# Side-chain swaps in a minibinder against a carrier domain-containing protein

The target is a carrier domain-containing protein from Gammaproteobacteria.

Target sequence: MHIDEITFAVTETLASLLEVDSGSLDVERSFHEMGVDSVLIVGMSAEFEDRFGISLDPELAYQHDTVRKVSQHLYGVINQGALQALAEVSHG

Starting binder: SQAEQMQLLARFLQMAIDYMLTKLGYKEVSPELLFRIYKQAKRLLKSAERVKEVLKDPKKFEKVFEKIMNQ

All structures and binding effects described here are computed, and none has been measured.

## The middle of the binder's second helix

The Leu34Gly/Phe35Tyr mutant makes a weaker predicted interaction than the starting binder. Tyr35 keeps the packing of phenylalanine and adds a hydrogen bond to target Glu49, but Gly34 all but loses contact with target Val42. Glycine also destabilizes helices, so it may be the costlier swap.

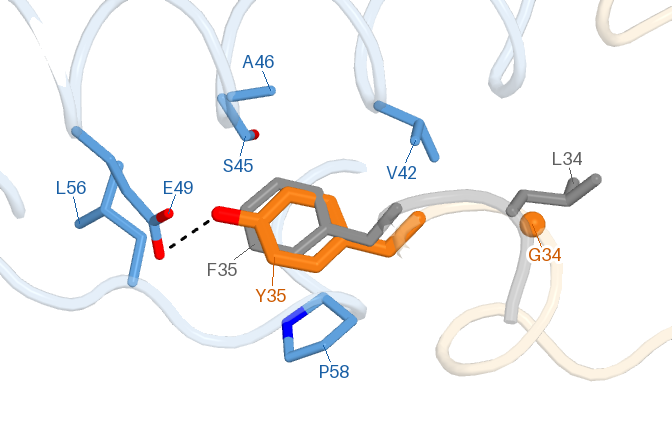
Phe35Tyr and Leu34Gly near target Val42, Glu49 and Pro58, with old side chains gray, new ones orange and target residues blue. These views use one predicted model apiece and draw its polar contacts as dashes; the description keeps to bonds found in a majority of the models.

Leu13Ile with Leu34Ile probably leaves the binder holding the target less tightly, according to the prediction. Ile34 still meets target Val42, but Ile13, in the first helix, reaches only target Val39, whereas leucine also reaches Val42. Branching nearer the backbone may fit these valines less well.

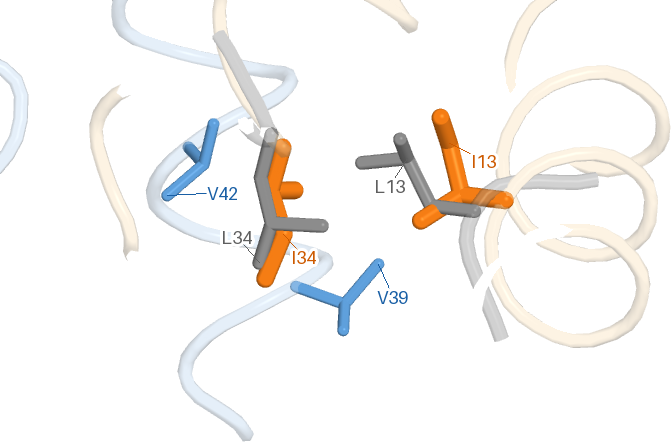
Leu13Ile and Leu34Ile beside target Val39 and Val42.

The predicted binding call for Ala3Thr with Phe35Lys is a gain, and both swaps are carried forward. Thr3 hydrogen-bonds to target Ser16, which alanine only grazes. Lys35 gives up packing on target Val42 and Ser45 but forms a salt bridge with Glu49 and a hydrogen bond to the Leu56 backbone. Its hydrocarbon stem still lies against target Ala46 and Pro58, so it appears to suit a partly nonpolar, partly acidic site.

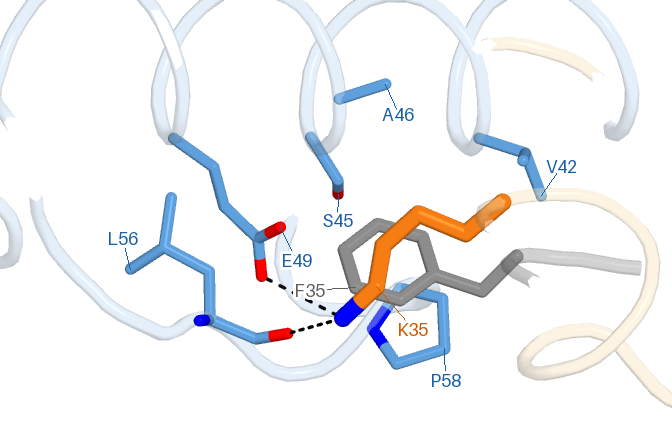
Phe35Lys among target Ala46, Glu49, Leu56 and Pro58.

With Lys39Phe and Lys42Arg, the binder is expected to bind far less tightly than the best design so far. The mutant cannot be placed reliably on the target. The original lysines pair with target Glu47, Glu49 and Asp50, and since arginine keeps its charge, the uncharged Phe39 is a plausible cause.

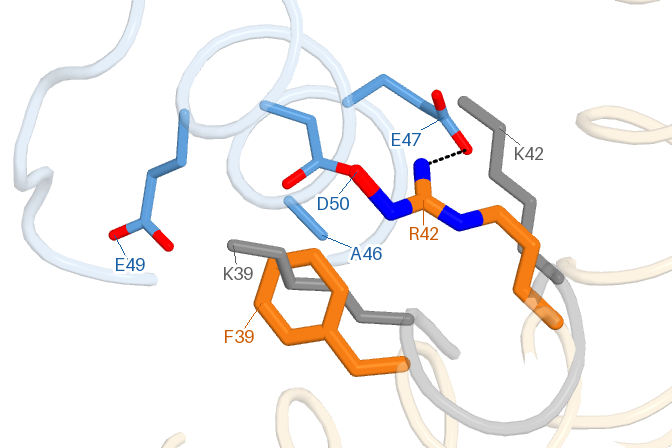
Lys39Phe and Lys42Arg by target Glu47, Glu49 and Asp50.

## The target's Pro58 loop and the surrounding contacts

The Pro31Asn/Lys67Glu mutant is predicted to be a stronger binder, and it becomes the best design so far. Like proline, Asn31 rests on target Pro58 and Glu59, but it also reaches Val42 and hydrogen-bonds to Glu59, which proline cannot do. Binder position 67 makes no lasting target contact, so the visible change lies at 31, although an indirect effect of Glu67 remains possible.

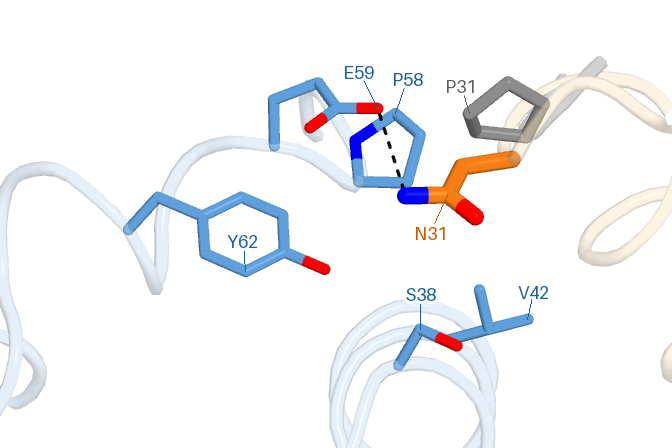
Pro31Asn beside target Val42, Pro58 and Glu59.

The modelled interaction of the Thr3Ala/Lys59Glu mutant keeps about the strength of the best design so far, which is retained. Ala3 loses the hydrogen bond to target Ser16, while binder position 59 stays off the interface. That bond seems dispensable, hinting that Lys35 matters more than Thr3 in the earlier gain.

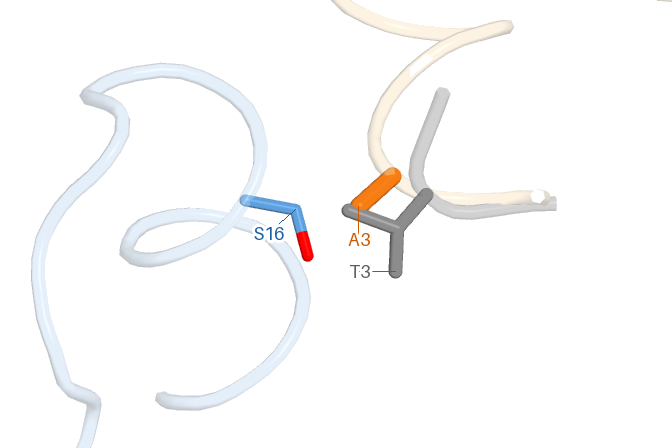
Thr3Ala next to target Ser16.

Ile17Val with Lys39Arg is predicted to leave the binder much more loosely bound. Binder position 17 only skims target Val39 either way. Arg39 keeps the salt bridges to target Glu49 and Asp50 but shifts its packing from Ala46 to Glu49, and binder Thr3 and Asn31 each lose some contact. These modest changes do not readily explain so large a drop.

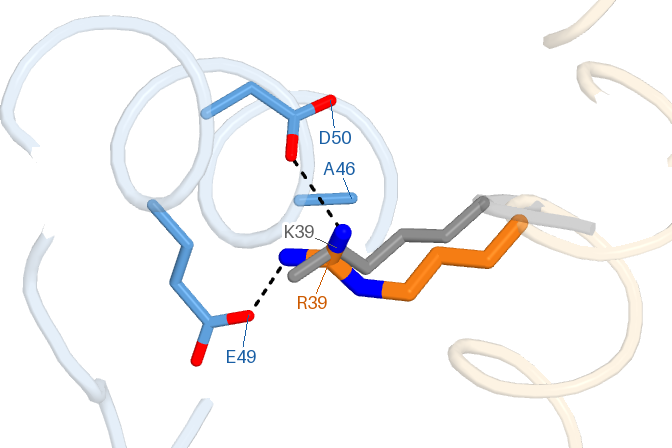
Lys39Arg with target Ala46, Glu49 and Asp50.

For Glu32Asn with Leu34Ile, the computed call is a large loss. Asn32 removes a like-charge approach to target Asp57 but nearly lets go of Pro58. Ile34 stays on target Val42, while binder Leu13 loses that contact and Lys35 gains it. Both mutants containing Ile34 fare worse, which makes it a suspect without isolating it.

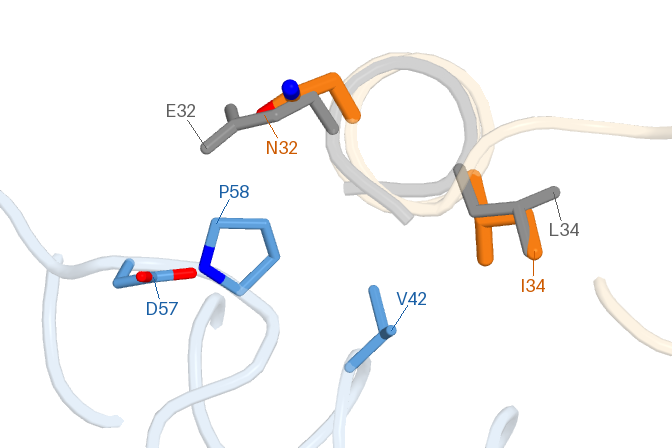
Glu32Asn and Leu34Ile near target Val42, Asp57 and Pro58.

With Gln7Arg and Asn31Phe, binding is expected to be weaker. Arg7 still touches target Glu19 but loses glutamine's packing on Ser16 and its hydrogen bond to that residue's backbone. Phe31 spreads onto target Ser38 and Tyr62 yet gives up the hydrogen bond to Glu59, and binder Glu32 leaves Pro58. The broader packing apparently does not compensate.

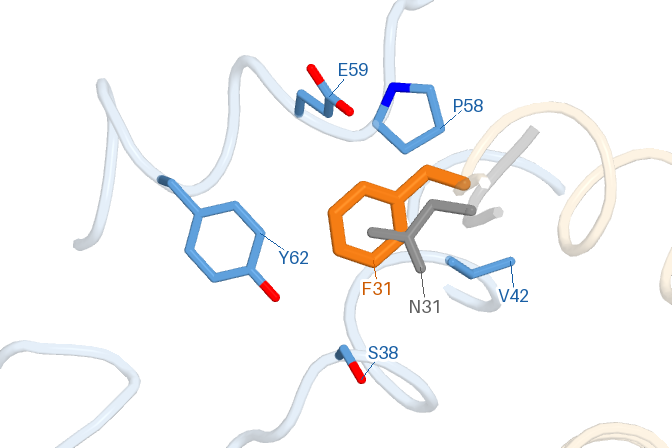
Asn31Phe among target Ser38, Val42, Pro58, Glu59 and Tyr62.

## The acidic face and the target's Ser16–Glu19 edge

The Lys35Leu/Tyr38Ile mutant, set against the best design so far, is a far weaker binder in the prediction. No dependable bound structure emerges. Leucine cannot make the polar bonds of Lys35. Isoleucine lacks both the ring that Tyr38 lays over target Gly43 and Ala46 and the hydroxyl for bonding to Glu47. Either loss could contribute.

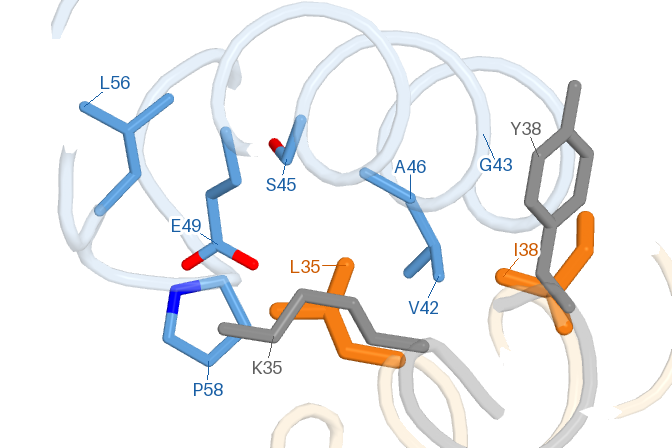
Lys35Leu and Tyr38Ile by target Gly43, Ala46, Glu49 and Pro58.

The predicted interaction of the Gln7Val/Lys42Glu mutant loses a great deal of strength. Binder positions 7 and 3 both come away from target Ser16. Glu42 replaces salt bridges to target Glu47 and Asp50 with a close approach of like charges, and that repulsion is the most obvious explanation.

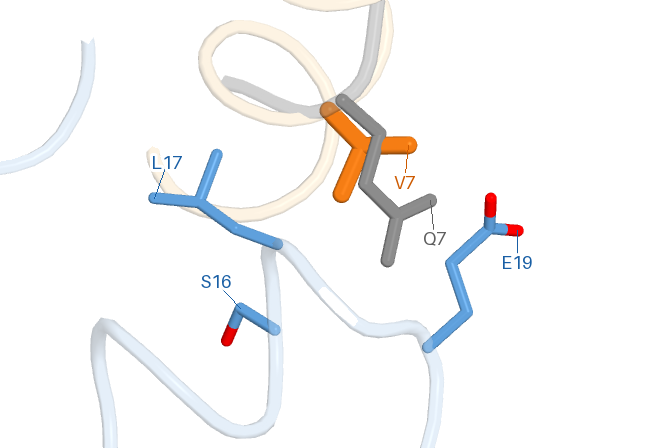
Gln7Val beside target Ser16, Leu17 and Glu19.

Gln7Tyr with Leu34Tyr probably leaves binding much weaker, as modelled. Tyr7 touches target Glu19 but loses the contacts with Ser16, against which binder Met6 now packs. Tyr34 remains on target Val42. The rings add bulk without reaching new partners, though the contacts leave the size of the loss unexplained.

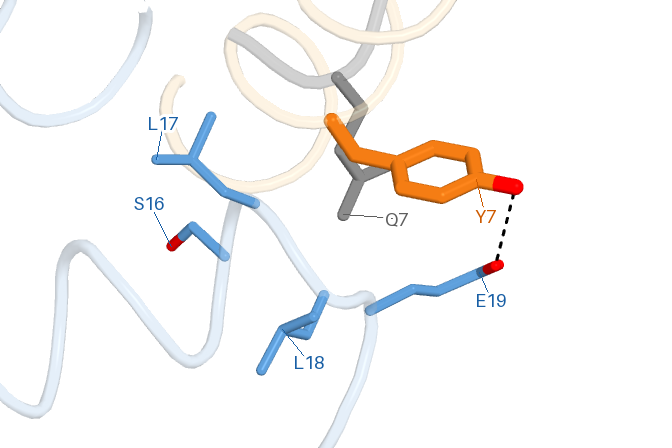
Gln7Tyr along target Ser16, Leu17, Leu18 and Glu19.

The computed binding call for Met6Pro with Ile17Tyr is a loss. Pro6 keeps contact with target Glu47 and adds Ser16, and Tyr17 settles onto target Val39. Binder Thr3 now bonds to Ser16 through its backbone instead of its side chain. Proline may distort the first helix enough to outweigh the extra packing.

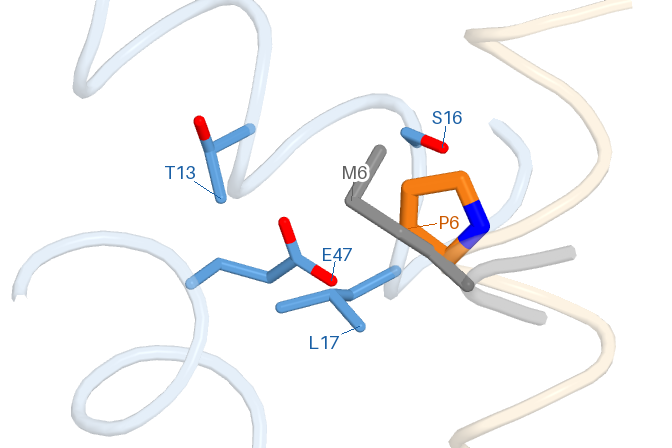
Met6Pro among target Thr13, Ser16, Leu17 and Glu47.

With Ala10Asp and Lys35Arg, the binder is expected to bind far less tightly. Arg35 preserves the interactions of lysine and adds packing on target Ser45. Asp10 brings a charge near the nonpolar target Val39 and Leu40 with no partner for it, which seems the likelier liability.

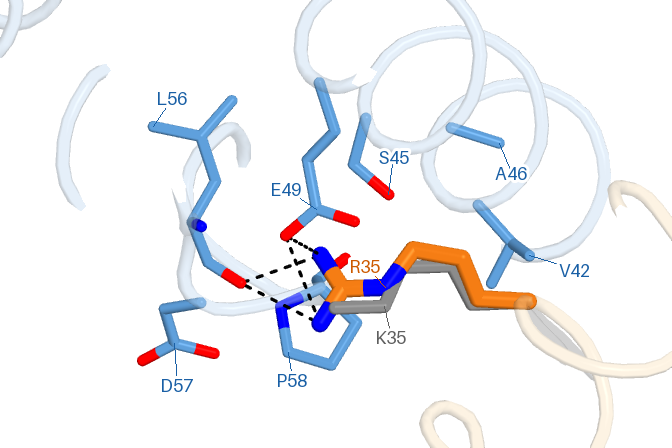
Lys35Arg with target Ser45, Glu49, Leu56 and Pro58.

The Gln14Ser/Leu34Lys mutant is a roughly equivalent binder in the prediction, and neither swap is kept. Ser14 largely withdraws from target Val39. Lys34 maintains packing on target Val42 and adds a hydrogen bond to Ser38. A flexible aliphatic stem may stand in for leucine here, or the two swaps may offset each other.

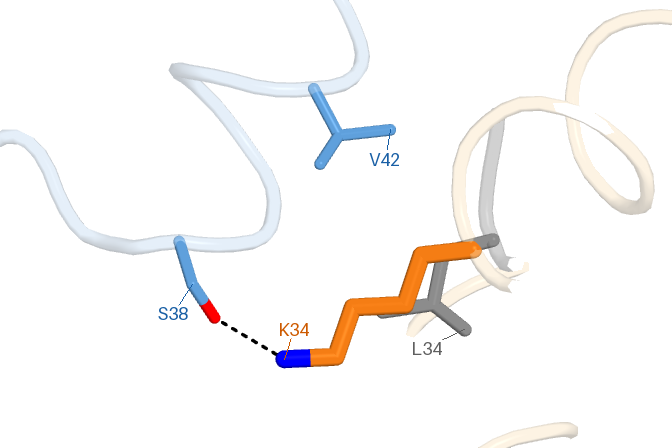
Leu34Lys beside target Ser38 and Val42.

The modelled interaction of the Gln7Ser/Lys35Arg mutant gains strength, making it the best design so far. Ser7 trades the hydrogen bond to the target Ser16 backbone for one to Glu19. Binder Met6 now packs on target Ser16 and Leu17, although Thr3 loses its hydrogen bond. Arg35 again adds target Ser45 while holding Glu49 and the Leu56 backbone. The credit cannot be divided, but the result reinforces Asp10 as the probable cause of the earlier loss with Arg35.

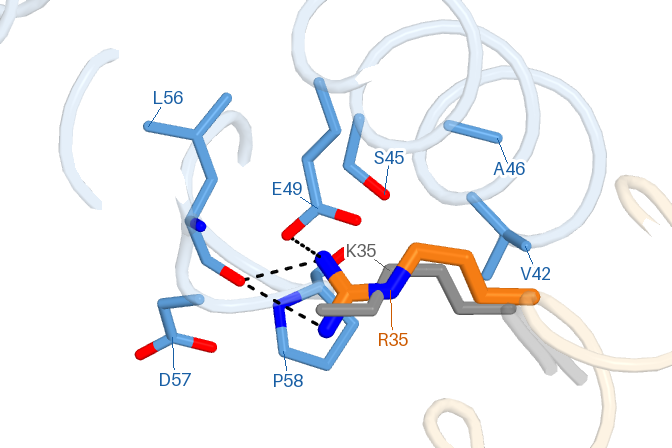
Lys35Arg against target Ser45, Ala46, Glu49, Leu56 and Pro58.

Arg35Trp with Tyr38Ser is predicted to leave the binder far more weakly bound. Its position on the target becomes uncertain. Tryptophan cannot form a salt bridge with target Glu49, and serine is too small to cover Gly43 and Ala46. Because the starting binder docks with an uncharged aromatic residue at 35, removal of Tyr38 may be the greater problem.

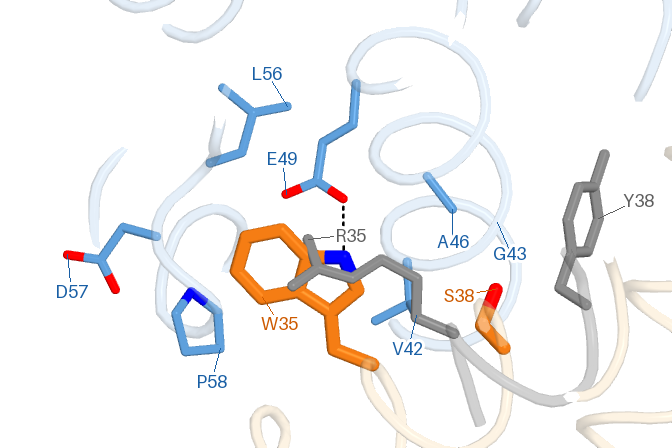
Arg35Trp and Tyr38Ser near target Gly43, Ala46, Glu49 and Pro58.

For Ser7Lys with Glu32Ile, the predicted call is a large loss. Lys7 touches target Glu19 but loses serine's hydrogen bond and forms no salt bridge in its place. Ile32 scarcely reaches target Pro58. Binder Thr3 regains its bond to target Ser16, seemingly to little benefit.

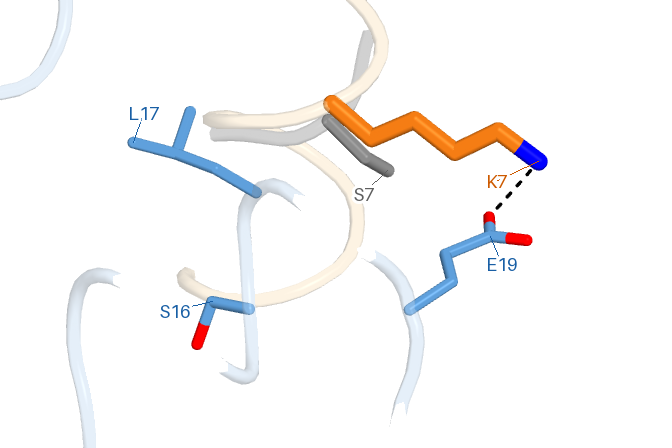
Ser7Lys next to target Ser16, Leu17 and Glu19.

## The whole interface

The best design overall is the Gln7Ser/Lys35Arg mutant, which differs from the start by Ala3Thr, Gln7Ser, Pro31Asn, Phe35Arg and Lys67Glu. It is predicted to bind far more strongly than the starting binder, with a confidently modelled interface.

Final binder: SQTEQMSLLARFLQMAIDYMLTKLGYKEVSNELLRRIYKQAKRLLKSAERVKEVLKDPKKFEKVFEEIMNQ

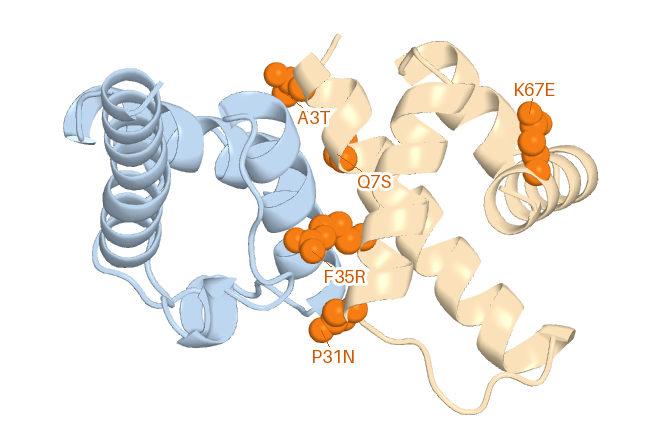
The final complex, with the target pale blue, the binder pale orange and side chains that differ from the start as orange spheres.

The predictions favor a binder that covers the target's nonpolar patch and meets the adjacent acids with positive charge. On the binder's second helix, this means a long basic side chain at 35 for target Glu49 and the Leu56 backbone, and lysines at 39 and 42 for Glu47, Glu49 and Asp50. Between them, Tyr38 covers target Gly43 and Ala46 and bonds to Glu47. Binder Leu13 and Leu34 pack on the target's valines, with lysine apparently tolerated at 34, while Asn31 and Glu32 hold the Pro58 loop.

On the first helix, the favored arrangement has Met6 packed around target Leu17 and a small hydrogen-bonding residue at 7, which shares target Glu19 with a salt bridge from binder Arg11. The hydrogen bond from binder Thr3 appears optional.

Since every swap is tested in a pair, individual penalties are inferred. The predictions argue against acids at binder positions 10 and 42, replacing Tyr38, Lys39 or Glu32, and bulky or nonpolar substitutes at 7. They also disfavor proline at 6, isoleucine at 13, and glycine, isoleucine or tyrosine at 34.